The starting design was a 119-residue nanobody (VHH) directed at a putative Fis-like DNA-binding protein from Gammaproteobacteria.

Target sequence: MEATQQSAKVINIDNKIPTAIPLSTQVKQAIELYFSQLNGHDAAGLHAMVIGEVEKPLLEVTLQHAGYNQTKAAKVLGLSRSTLRKKLDQYGIS

Starting design: EVQLVESGGGLVQPGGSLTLSCAASGFTVSTRYLAWYRQAPGKKRELVAGINSDGNIVYMDSVKGRFTISRDNAKNSVYLQMNSLRAEDTAVYYCAAAPSFFSIGNLYWGQGTLVTVSS

Here is the predicted structure of the unmutated complex.
Amino acid sequence: MEATQQSAKVINIDNKIPTAIPLSTQVKQAIELYFSQLNGHDAAGLHAMVIGEVEKPLLEVTLQHAGYNQTKAAKVLGLSRSTLRKKLDQYGIS
Amino acid sequence: EVQLVESGGGLVQPGGSLTLSCAASGFTVSTRYLAWYRQAPGKKRELVAGINSDGNIVYMDSVKGRFTISRDNAKNSVYLQMNSLRAEDTAVYYCAAAPSFFSIGNLYWGQGTLVTVSS
């Protein structure tokens, strides 16, 4: 089962508003599964991996909304302009 | 159709080096989470290293400093450079993909490539 398993997705849409699982639950489940796959070994790089999944699209969309004005984007994000600039360089966002 | 094809496995002596390759088709590696797993006989499959679309990398601690995961977007491929190999690194190595790190409960798998570290 483990060597060639492909997950089947079942999406049950019955003309009602779909119920999504909370993001916090998705993050918790992924991190728990990640640790289980290390078989007791320690991990490296987890913070950047997890935060990057959320932070990059947050920065991209907010910058676009602000017309690529970093001062406006920083205000919307609640960050200093210098912090925003550092994060944009980190993620390669122009 | 999504496909992951591993190559580069083989027999190598302790202390040796080997490069595994994973060629992807049906999706672009630059937009996905890619990972290497391994499974030794009689043991659970375990994560070795992962890389996300932003280039963030995770390693199991026992391979950090010896193994390097990398991605070549032009070749739509992901690699595992394995140095300082030990007998306990003997396993079938699998390439796996998911839309993101948060989707690792639903990985798409390659067929695996055998690495044997023996004198």

All structures and binding effects described here were predicted, not measured. Residues are numbered sequentially along each chain, not by an antibody scheme.

The binder's CDR3 laid Phe101, Phe102 and Ile104 on a largely hydrophobic helical surface that included target Ala30, Tyr34 and Val50. CDR2 ran alongside the target from Ala44 to Lys56, and framework residues met the stretch from target Gln37 to Ala44.

## Variant 1: V58Y+L107S

Binder Val58, in CDR2, rested against target Tyr34, Gly45 and Met49, whereas Leu107 in CDR3 had no steady contact. The variant ranked worse and could not be placed reliably. Tyrosine may have crowded the site, although the substitutions were not separated.

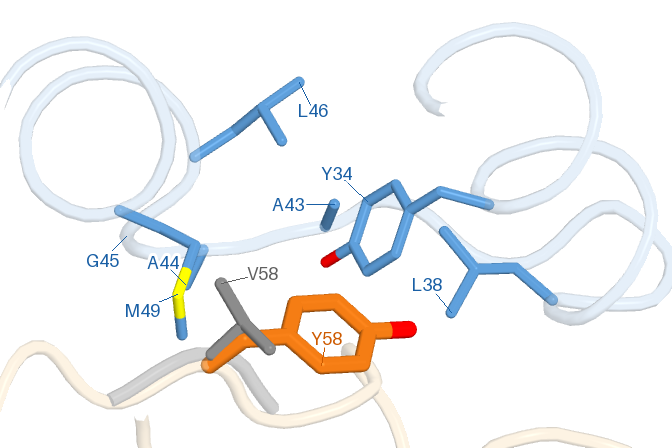
V58Y laid onto the earlier pose, with the old side chain gray, the new one orange and target residues, including Tyr34, Gly45 and Met49, blue. Only one of the repeated predictions is pictured each time, with dashes for its possible hydrogen bonds; the text counts only contacts that most of the models share.

## Variant 2: G105D

Binder Gly105, in CDR3, grazed target Leu33. Predicted binding was essentially unchanged, and glycine was kept. Aspartate also only brushed Leu33, probably leaving its charge in solvent, while binder Phe102 lost contact with target Val54.

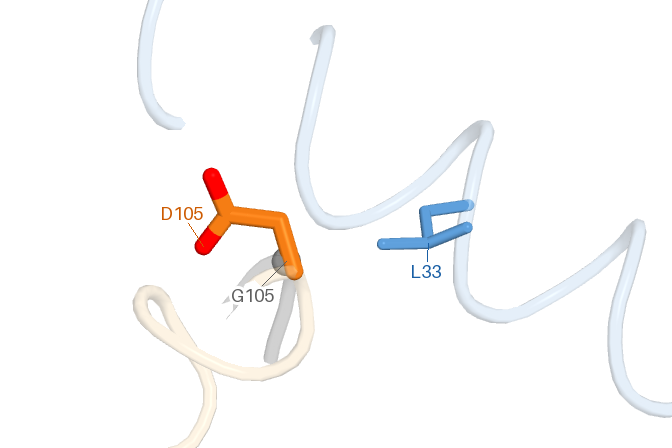
G105D beside target Leu33.

## Variant 3: G105L

The same glycine near target Leu33 became leucine. This variant ranked far worse and gave no dependable pose. Since aspartate had been tolerated, a strict need for glycine could not explain the result.

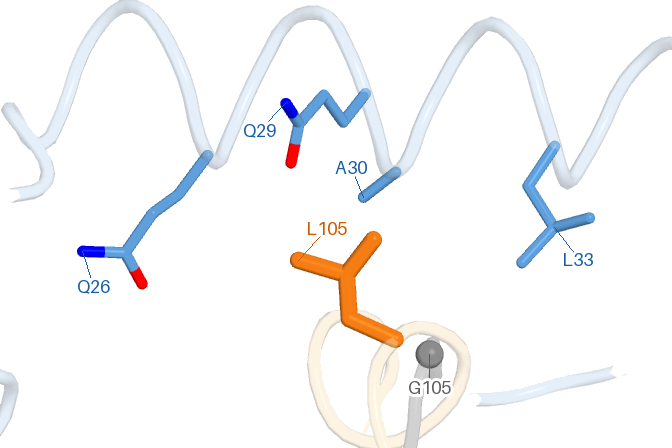
G105L with target Gln26, Gln29, Ala30 and Leu33.

## Variant 4: Y59F+F101Y

Binder Tyr59 shared a backbone hydrogen bond with target Ala44, and binder Phe101 nestled among target Tyr34, Leu46, Met49, Val50 and Glu53. The pair was computed to be highly unfavorable, leaving the pose uncertain. Burying a hydroxyl at position 101 may have been costly, but removing one at 59 could also have contributed.

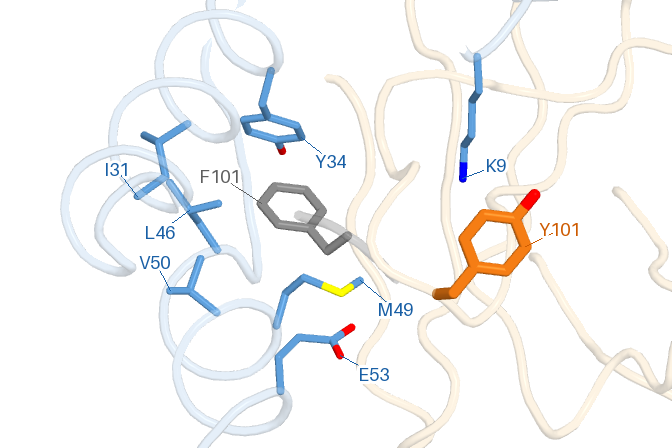
F101Y laid onto the earlier pose, among target Tyr34, Leu46, Met49 and Val50.

## Variant 5: F101R

Arginine alone replaced binder Phe101 in the pocket around target Leu46 and Val50. Predicted binding was much weaker, and no reliable complex emerged. A flexible, charged side chain was probably a poor substitute for an aromatic ring in these mostly nonpolar surroundings.

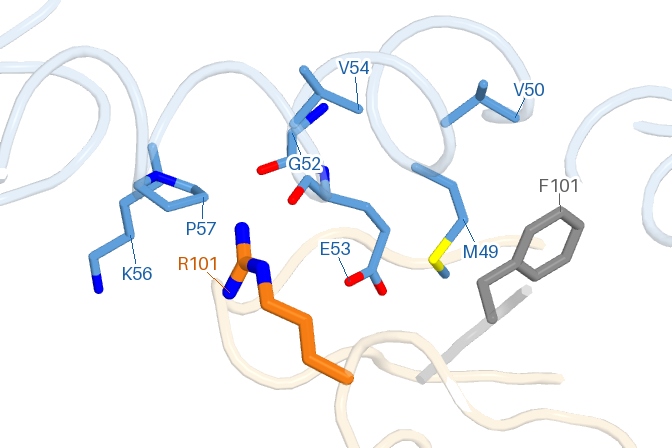
F101R laid onto the earlier pose, near target Met49, Val50 and Glu53.

## Variant 6: V58F+N106I

Binder Val58 touched target Tyr34, Gly45 and Met49, while Asn106 in CDR3 had no lasting partner. The variant ranked far worse, with its placement unresolved. A ring at 58 may again have been too bulky, though an effect of Ile106 was not excluded.

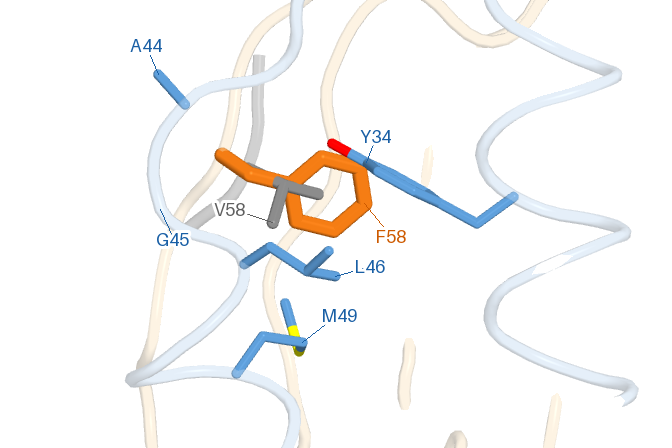
V58F laid onto the earlier pose, beside target Tyr34, Gly45 and Met49.

## Variant 7: Y33D+V58G

Binder Tyr33, in CDR1, and Val58 both leaned on target Met49. The substitutions were computed to be strongly unfavorable and yielded no trustworthy pose. Together they probably stripped nonpolar cover from the methionine, and glycine may have loosened the binder's backbone.

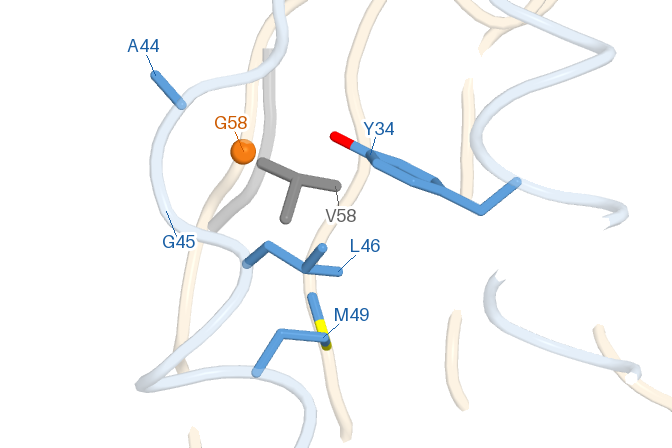
V58G laid onto the earlier pose, beside target Tyr34, Gly45 and Met49.

## Variant 8: N56M+V58A

Binder Asn56, in CDR2, touched target Ala48 and Met49 and hydrogen-bonded to the Ala48 backbone; binder Val58 met target Tyr34, Gly45 and Met49. The variant ranked far better and replaced the start as the working design.

Met56 lay against target Ala48 and Tyr91, and Ala58 retained target Gly45 and Met49. New hydrogen bonds joined the binder's Lys44 backbone to target Asn39, and binder Asn52 to the target's Met49 backbone, although binder Phe102 lost target Val54. Alanine may have let CDR2 settle closer while methionine added nonpolar contact, but neither was tested alone.

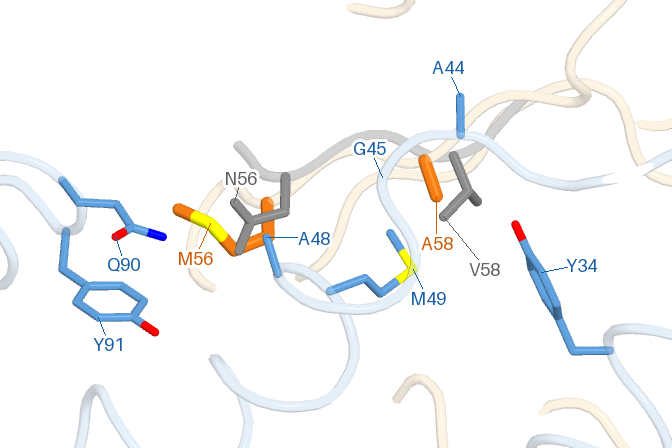
N56M+V58A with target Gly45, Ala48, Met49 and Tyr91.

## Variant 9: Y33N+G50M

Binder Tyr33 rested on target Met49, which Gly50 in the binder's CDR2 only skimmed. Predicted binding was far weaker than for the working design. Met50 reached target Tyr34 and Met49, but Asn33 left Met49 and merely grazed target Glu53. Either the lost ring or crowding at position 50 could have been responsible.

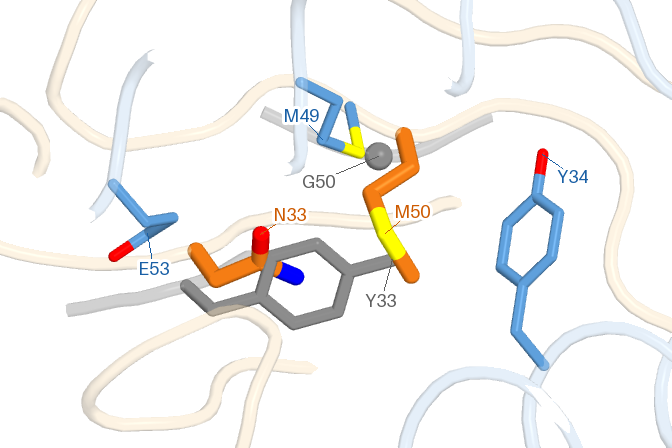
Y33N+G50M with target Tyr34, Met49 and Glu53.

## Variant 10: D54W

Binder Asp54, in CDR2, lay against target Lys56, without the salt bridge seen in the starting design. Tryptophan ranked about the same and was not adopted. It touched target Gly52 and Lys56 and hydrogen-bonded to the Gly52 backbone, gains perhaps offset by the cost of accommodating its bulk.

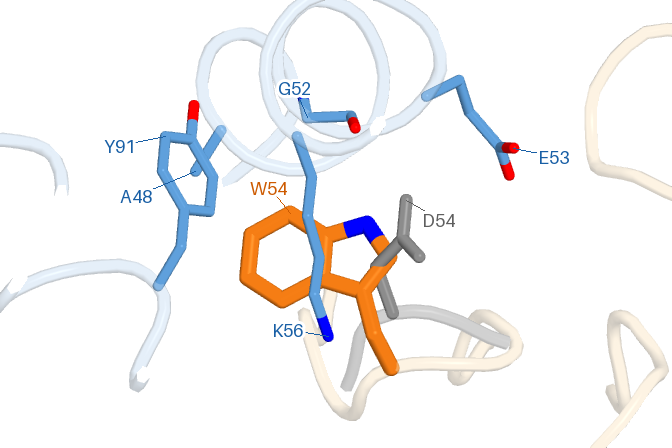
D54W with target Gly52, Lys56 and Tyr91.

## Variant 11: Y33L+Y59W

Binder Tyr33 contacted target Met49, and the backbone of binder Tyr59 paired with that of target Ala44. This combination was computed to be very unfavorable. Both interactions survived, and Trp59 added contact with Ala44. However, binder Lys64 lost target Ala44, binder Asp61 lost a hydrogen bond to the target's Asp42 backbone, and binder Phe102 traded target Ala30 for Val54. This suggested a shifted interface, attributable to neither substitution alone.

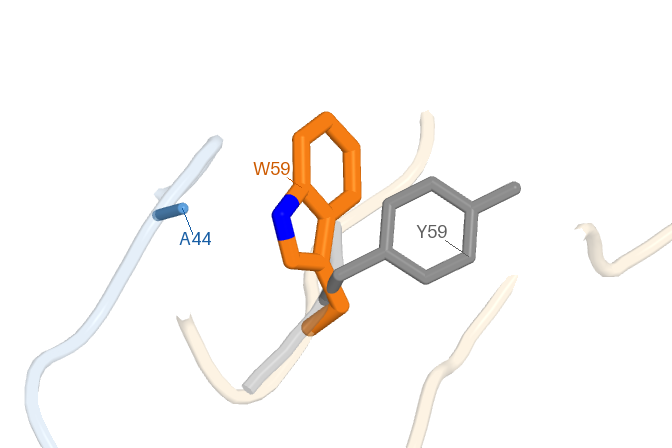
Y59W beside target Ala44, with the old binder laid onto the new pose.

## Variant 12: A58Y

Binder Ala58 sat against target Gly45 and Met49. With tyrosine there, predicted binding was much weaker and the pose was indeterminate. This single substitution supported the inference from variants 1 and 6 that the site lacked room for a ring.

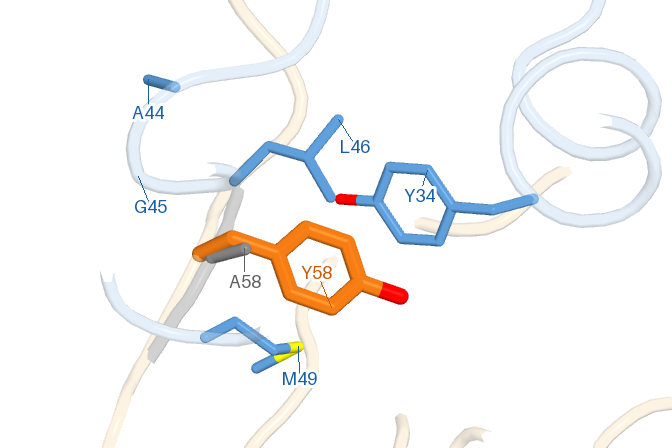
A58Y laid onto the earlier pose, beside target Tyr34, Gly45 and Met49.

## Variant 13: I57V

Binder Ile57, in CDR2, made only glancing contact with target Ala44, Gly45 and Met49. The substitution was computed to be neutral and was not retained. Valine made the same light contacts, so the missing methyl group apparently mattered little.

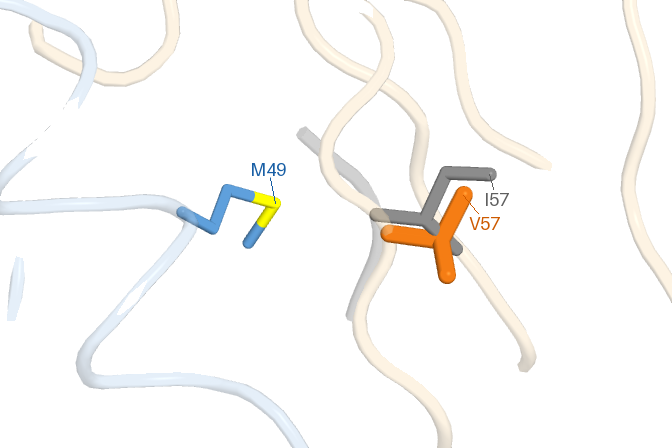
I57V near target Met49.

## Variant 14: D54A

Alanine replaced binder Asp54, which lay against target Lys56. Predicted binding was much stronger, and this became the working design. Ala54 fitted against target Gly52, Lys56 and Tyr91, and binder Asp61 gained a hydrogen bond to target His41. Because tryptophan had also removed the charge without benefit, small size probably mattered.

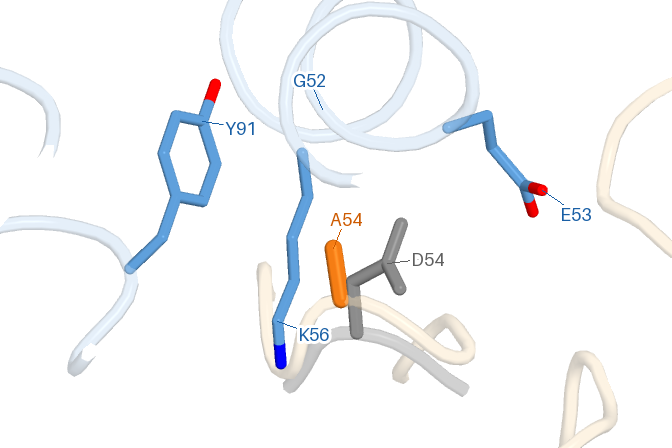
D54A with target Gly52, Lys56 and Tyr91.

## Variant 15: I104L

Binder Ile104, in CDR3, covered target Leu33 and Tyr34. The variant ranked about level with the working design, which was kept. Leucine covered the same residues, as might be expected of a similarly hydrophobic isomer, although binder Phe101 lost contact with target Ala30 and Ile31.

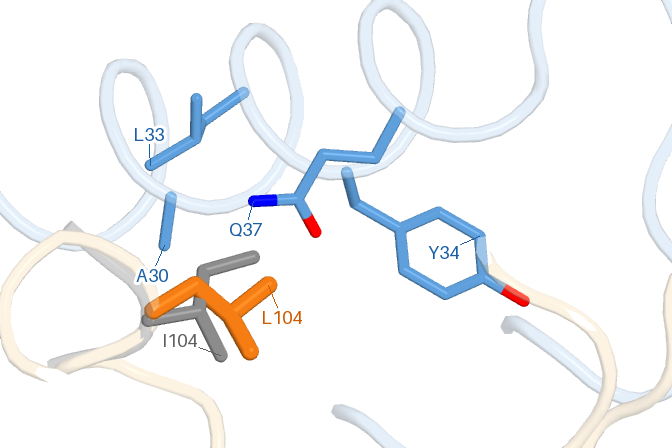
I104L with target Leu33 and Tyr34.

## Variant 16: A54F

Binder Ala54 touched target Gly52, Lys56 and Tyr91. Phenylalanine ranked far worse. Its ring kept Gly52 and Lys56 and reached target Glu53 and Pro57 but missed Tyr91, while binder Phe101 lost target Ile31. The added bulk probably prevented the close fit that alanine allowed.

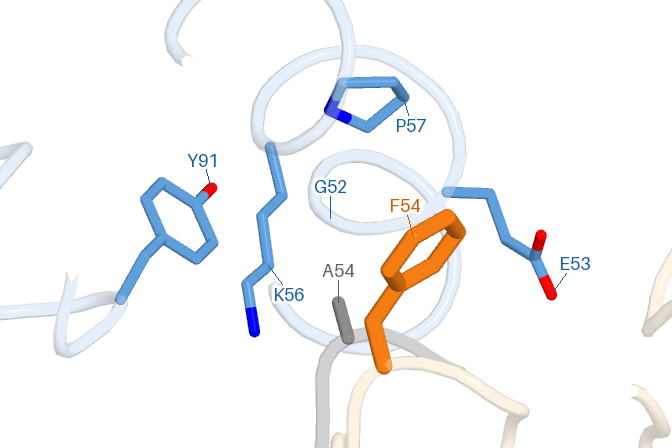
A54F with target Gly52, Glu53, Lys56, Pro57 and Tyr91.

## Variant 17: M56N+I57T

Binder Met56 contacted target Ala48 and Tyr91, while binder Ile57 skimmed target Ala44, Gly45 and Met49. Predicted binding hardly changed, and the working design stood. Asn56 kept only Ala48, and Thr57 remained peripheral. This hinted that Ala58 had mattered more than Met56 in variant 8, although the accompanying differences at 54 and 57 prevented a clean comparison.

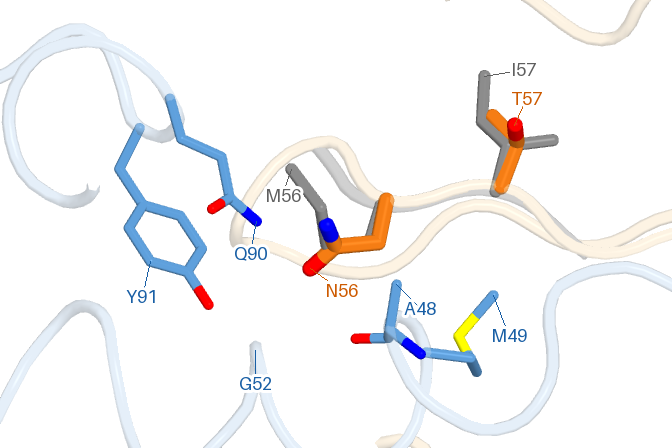
M56N+I57T with target Ala48, Met49 and Tyr91.

## Final design and target preferences

The best design was variant 14, which carried D54A+N56M+V58A and ranked far better than the start, with a confidently predicted interface.

Final sequence: EVQLVESGGGLVQPGGSLTLSCAASGFTVSTRYLAWYRQAPGKKRELVAGINSAGMIAYMDSVKGRFTISRDNAKNSVYLQMNSLRAEDTAVYYCAAAPSFFSIGNLYWGQGTLVTVSS

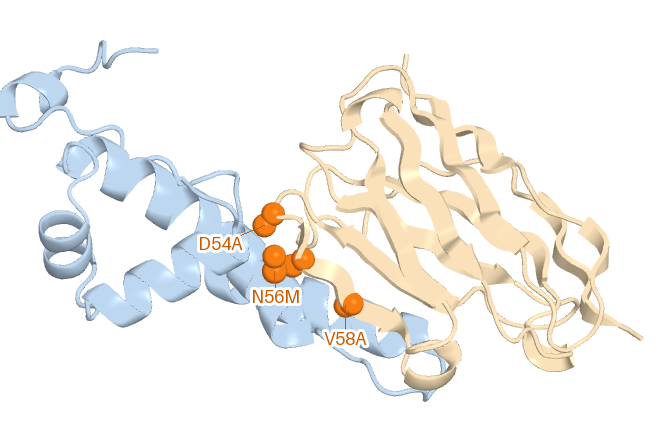
The whole final complex, with the target pale blue, the binder pale orange and the side chains that differ from the start as orange spheres.

The predictions favored small nonpolar side chains where CDR2 met the target: Ala54 against target Gly52, Lys56 and Tyr91, and Ala58 against target Gly45 and Met49. They also favored keeping binder Phe101 in its hydrophobic pocket, with isoleucine or leucine at 104. Binder Phe102 and the framework contacts from Tyr37, Lys44, Glu46, Leu47, Met60, Asp61 and Lys64 supported the modelled interface but were never varied. Binder positions 56 and 57 appeared more permissive.

The predictions disfavored aromatic rings at binder position 58, aspartate or a bulky ring in place of Ala54, arginine at 101 and leucine at 105. Every variant that altered binder Tyr33 or Tyr59 also ranked far worse, though always with a second substitution, so keeping both tyrosines was the cautious choice.